An exposed helical surface poses a mixed chemical problem: a binder must cover its aromatic and aliphatic side chains without stranding the hydroxyls and charges between them. The target here, a BON domain of the outer membrane lipoprotein DolP from Haemophilus influenzae, presents such a surface. All structures and binding changes described are computational predictions, not experimental observations.

Target sequence: KDSWLTTQVKSKMFVDGRVKATDVKVISENGEVFLLGNVTQSQANAAADIASKISGVKKVIKVFKYLD

Starting minibinder, 83 residues: SVAQDIAAFAQIVKDFHRDAQKVIKAGLSANKTRALIVKIFKSALAGMEKIMNKNPGEDKLRDLADKHDPIADPVIEYVEGLN

Co-folded model of the target and the binder:
Amino acid sequence: KDSWLTTQVKSKMFVDGRVKATDVKVISENGEVFLLGNVTQSQANAAADIASKISGVKKVIKVFKYLD
Amino acid sequence: SVAQDIAAFAQIVKDFHRDAQKVIKAGLSANKTRALIVKIFKSALAGMEKIMNKNPGEDKLRDLADKHDPIADPVIEYVEGLN
Repeated sequence: KDSWLTTQVKSKMFVDGRVKATDVKVISENGEVFLLGNVTQSQANAAADIASKISGVKKVIKVFKYLD
Repeated sequence: SVAQDIAAFAQIVKDFHRDAQKVIKAGLSANKTRALIVKIFKSALAGMEKIMNKNPGEDKLRDLADKHDPIADPVIEYVEGLN
């Protein structure tokens, strides 16, 4: 529903490079960004940090399985 | 104007696709390909963010962002799969 937030999160993760954008499923709705995937804690923190800094994001919800 | 901003956004999407394809087809090393694609993403995203921030709630811009996603996603997949 909020495809512009999703676009921004994916693109910013790709540009940043600390976590592969293809390793994280991004679901955005009503300013809430859900992040899913099998990643390390460091990668999850990077993804959440990136998403949290995007204009229009009210909340970031981490729904990861941690590899470490 | 809003019409000018919509046209500019559409042009960013077109330029992104053309430029990304040129880089992918250039036969460069994986590191050079990744670096150039990252620059192309940064440039496109900066322009799109500026236009979106200037025109909050404009549905035509959201429609264009929806058209951009199926172009951008395969580029990300390709570059992240390079060795």

Binder helix 2 runs from the target's F14 and V15 to its W4, while helix 3 makes polar contacts with target S3, T7, K10 and K20 through T22. Each step applies substitutions to the baseline, the best binder so far, and is judged against it.

## Step 1: D69H

D69H is predicted to stabilize the complex slightly and becomes the baseline. On helix 3, histidine keeps the aspartate's hydrogen bond to target T7 but loses its packing there. Binder E49 gains a hydrogen bond to target Q8, which may contribute to the small advantage.

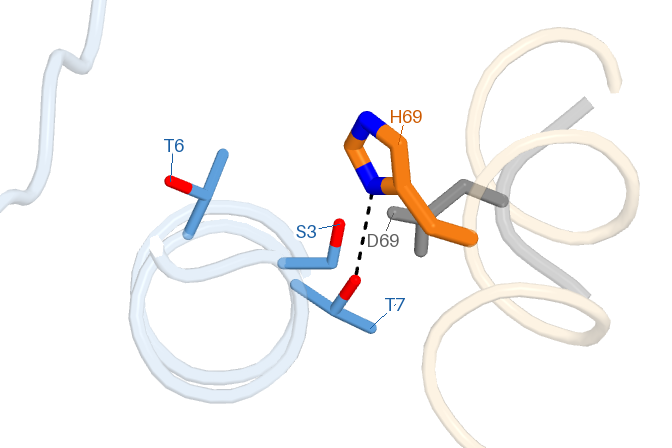
D69H near target S3, T6 and T7, with the old side chain in gray, the new in orange and target residues in blue. In every panel, a dashed line is a polar contact in that particular model; the description keeps to bonds found in a majority of the models.

## Step 2: K42Y/M48R/M52Y/E80Y

The calculation strongly disfavors K42Y/M48R/M52Y/E80Y. In the baseline, K42 lies against target V15, both methionines cover target W4, and E80 hydrogen-bonds to target A21 and T22. The variant cannot be placed reliably, so its contacts are unknown and no single substitution can be blamed.

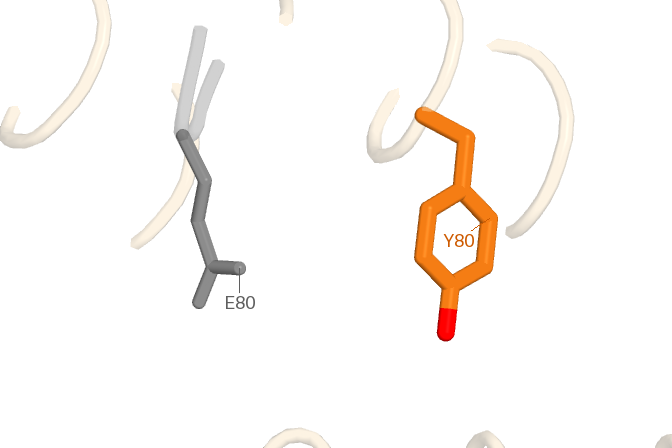
E80Y, with the old binder overlaid on the new pose and no target residue near enough to draw.

## Step 3: L45Q

L45Q gives a poorer predicted binder. This helix 2 leucine rests against target S11. Glutamine keeps that contact and adds a hydrogen bond to the S11 backbone, but the bond probably does not repay the cost of stripping water from an amide.

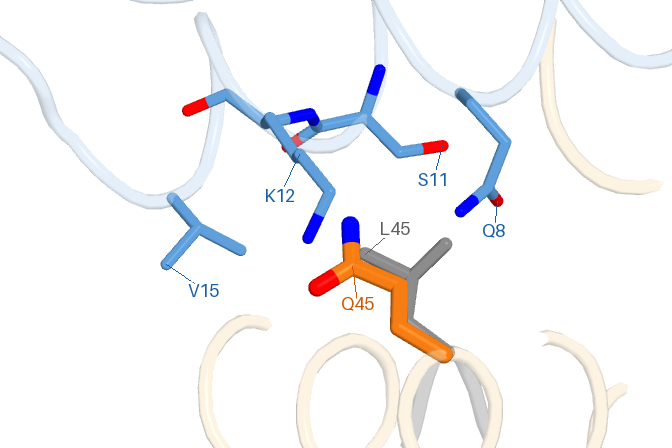
L45Q among target Q8, S11, K12 and V15.

## Step 4: K42F

K42F is predicted to destabilize the complex greatly. Both side chains reach target V15 from helix 2, and binder L45 even gains contacts, so the contacts do not explain the loss. A rigid ring may fit less easily here than a flexible chain.

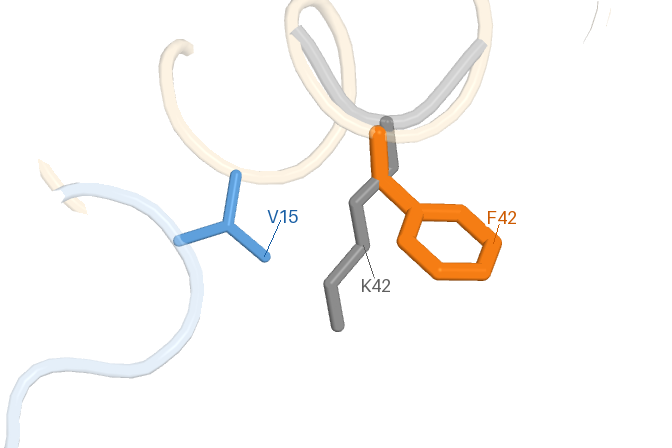
K42F beside target V15.

## Step 5: V38I/F41M/K42M/I76M

V38I/F41M/K42M/I76M is disfavored by the calculation. The new side chains still cover the patch formed by target F14 and V15. However, binder D73 loses its salt bridge to target K10, and the hydrogen bonds to target T7 and Q8 disappear. Reshaping the nonpolar surface may disturb the polar contacts beside it.

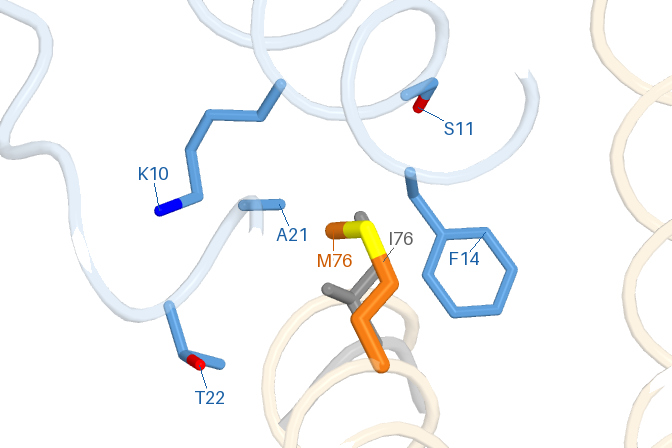
I76M with target K10, S11, F14, A21 and T22.

## Step 6: V38I/F41H/N53L/I76T

V38I/F41H/N53L/I76T yields a far poorer predicted binder. Binder I38 keeps the valine's contacts, and position 53 stays peripheral. H41 hydrogen-bonds to target S11, while T76 no longer reaches target K10. Both still meet target F14, so a plausible cost is that its ring now has more polar neighbors.

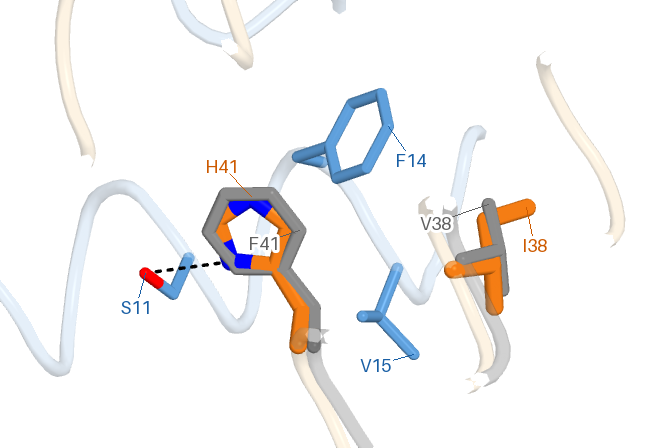
F41H and V38I against target S11, F14 and V15.

## Step 7: K42M

K42M leaves predicted binding essentially unchanged and is not kept. Methionine contacts target V15 as lysine does. This suggests that the positive charge is dispensable and that a flexible, unbranched chain suffices.

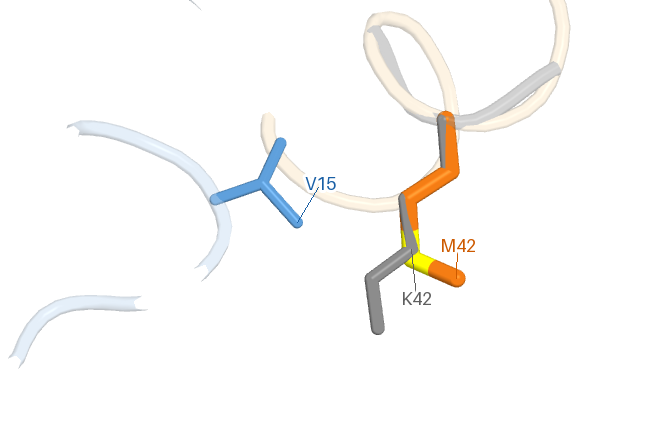
K42M next to target V15.

## Step 8: H69N

The calculation is indifferent to H69N, so the baseline retains histidine. Asparagine preserves the hydrogen bond to target T7 and also packs against it. Either an amide or an imidazole apparently makes an adequate partner for this threonine.

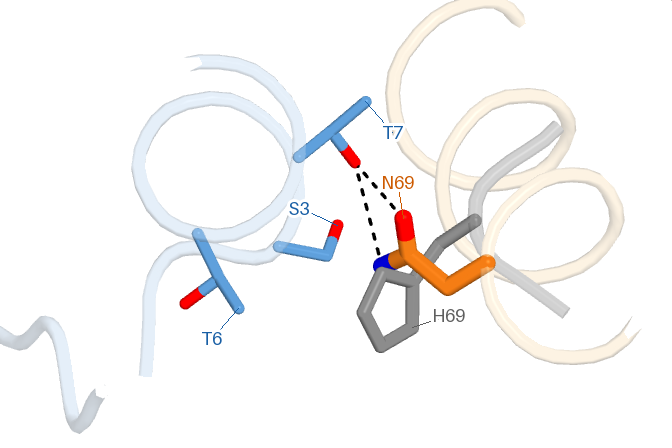
H69N near target S3, T6 and T7.

## Step 9: M48Y

M48Y is strongly disfavored by the calculation. Tyrosine still meets target W4 from helix 2, but binder E49 loses contact with that ring, V38 with target V15, and H69 its hydrogen bond to target T7. Despite new contacts elsewhere, the bulkier residue seems to seat the binder less well than pliable methionine.

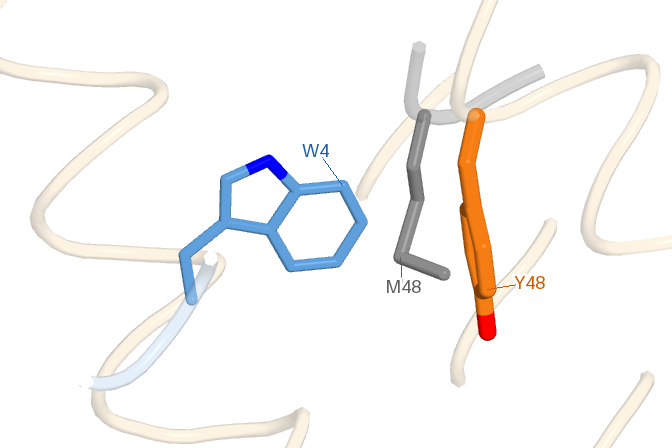
M48Y against target W4.

## Step 10: M52V

M52V is predicted to destabilize the complex. One turn beyond binder M48, valine still touches target W4, but its short, branched side chain probably covers the indole less fully. Valine also tends to suit helices less well than methionine.

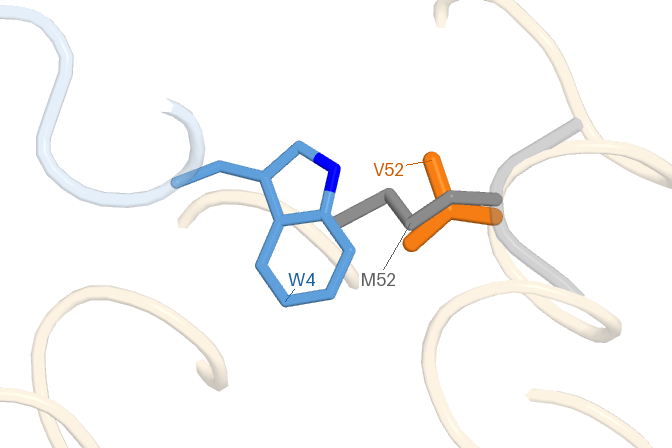
M52V beside target W4.

## Step 11: A26K/K42E/H68F/H69D

A26K/K42E/H68F/H69D produces a better predicted binder and becomes the baseline. On helix 3, F68 packs against target T7, which histidine only grazed, and the restored D69 both touches and hydrogen-bonds to T7. E42 keeps the contact with target V15, while K26 on helix 1 has no lasting target contact.

Phenylalanine may shield the threonine's methyl group, and glutamate may suit this lysine-rich target, but neither effect is isolated.

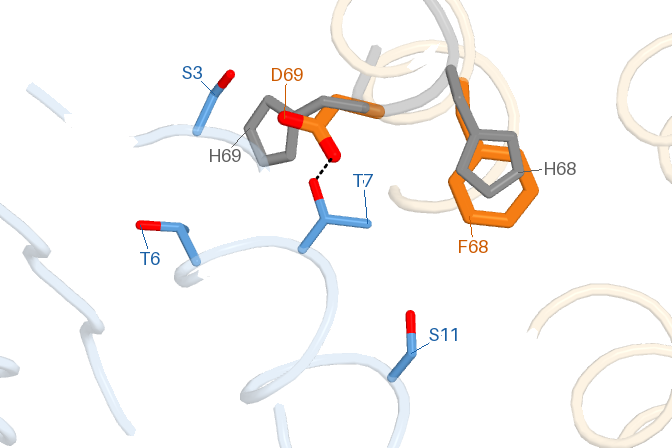
H69D and H68F with target S3, T6, T7 and S11.

## Step 12: V38T/D73W/V79W/E80Q

V38T/D73W/V79W/E80Q is predicted to destabilize the complex severely. Binder T38 loses contact with target F14, although W79 retains it. W73 replaces the salt bridge to target K10 with packing. Q80 keeps a hydrogen bond to the target's T22 side chain but loses those to K20 and to the A21 and T22 backbone.

A carboxylate is well suited to accepting hydrogen bonds from neighboring backbone amides, so removing the acids is a likely, though unproven, part of the cost.

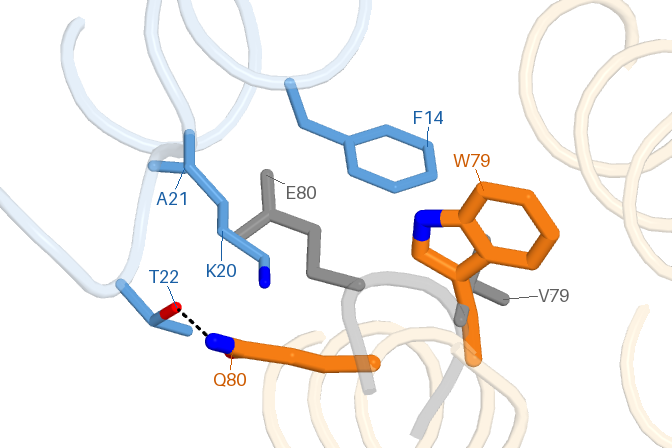
E80Q and V79W near target F14, K20, A21 and T22.

## Step 13: D66T

D66T has no appreciable effect on predicted stability and is not carried forward. The helix 3 aspartate hydrogen-bonds to target S3, whereas threonine hardly reaches it. At the interface's edge, water may readily replace this bond.

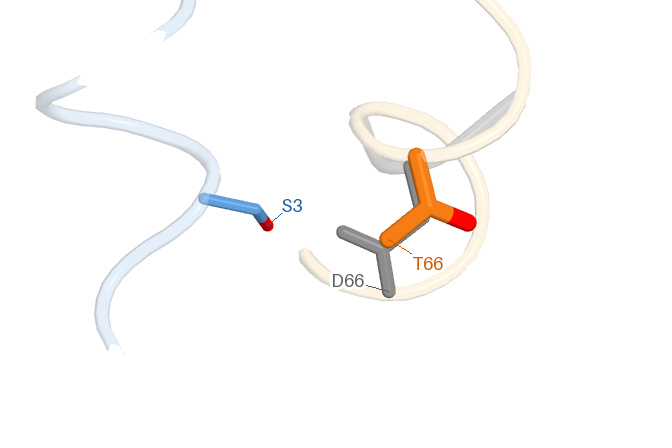
D66T beside target S3.

## Step 14: E49A

E49A is neither favored nor disfavored by the calculation, and the baseline stands. Alanine on helix 2 gives up both the packing against target W4 and the salt bridge to target K12. An exposed ion pair often gains little over separately hydrated charges, which may be the case here.

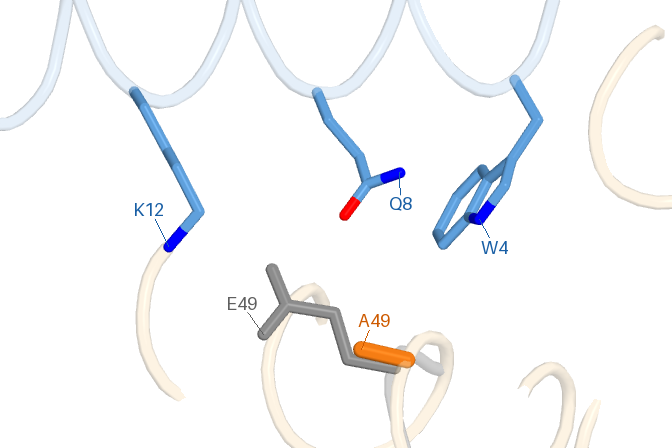
E49A with target W4, Q8 and K12.

## Step 15: S43T/E49K/R62E/D69N

S43T/E49K/R62E/D69N gives a comparable predicted binder and is not adopted. Binder K49 still touches target W4 but loses the bridge to target K12. E62 newly hydrogen-bonds to the backbone of target S3 and W4, N69 preserves the contacts with target T7, and T43 makes no steady contact. The changes may cancel, or each may be small.

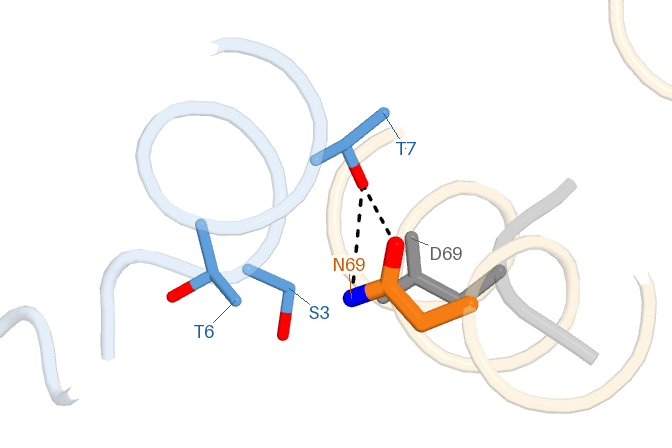
D69N near target S3, T6 and T7.

## Step 16: P70K

P70K is predicted to stabilize the complex and is kept. Neither residue contacts the target consistently, yet binder D69 gains a salt bridge to target K10 and D66 now packs against target S3. Proline lacks a backbone amide hydrogen and can distort a helix, so replacing it may let helix 3 present these neighbors better.

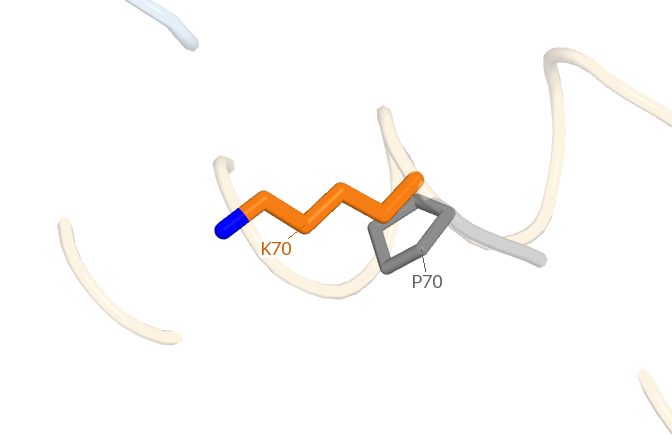
P70K, with no target residue close enough to be shown.

## What the predictions favor

The best design of the series carries A26K/K42E/H68F/P70K and is a far better predicted binder than the start.

Final sequence: SVAQDIAAFAQIVKDFHRDAQKVIKKGLSANKTRALIVKIFESALAGMEKIMNKNPGEDKLRDLADKFDKIADPVIEYVEGLN

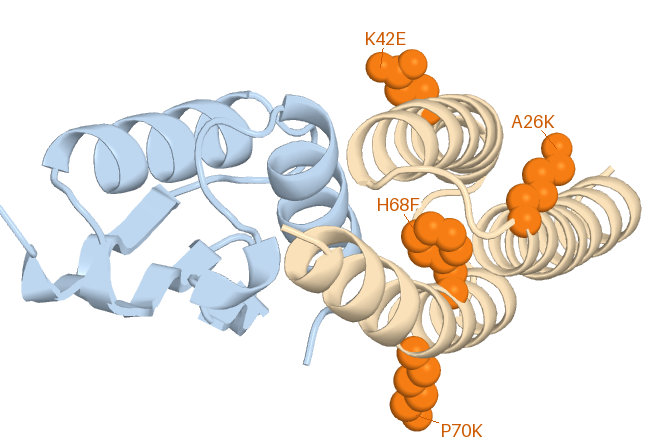
The final complex, with the target in pale blue, the binder in pale orange and side chains that differ from the start as orange spheres.

The predictions favor nonpolar cover over both aromatic patches of the target. Binder I37, V38, F41, I76 and V79 surround target F14, and flexible M48 and M52 cover target W4. Between them, leucine is preferred to glutamine at binder position 45, and the best design sets F68 against target T7. Binder position 42 accepts lysine, methionine or glutamate beside target V15.

Along helix 3, the favored designs have a hydrogen-bonding residue at 69 for target T7, acids at 73 and 80 for target K10 and K20 through T22, and lysine instead of proline at 70. The polar contacts of binder E49 and D66 appear dispensable. The calculations argue against aromatic rings at binder positions 42 and 48, a short branched residue at 52 and, judging only from combined substitutions, polar residues around target F14 or loss of the acids at 73 and 80.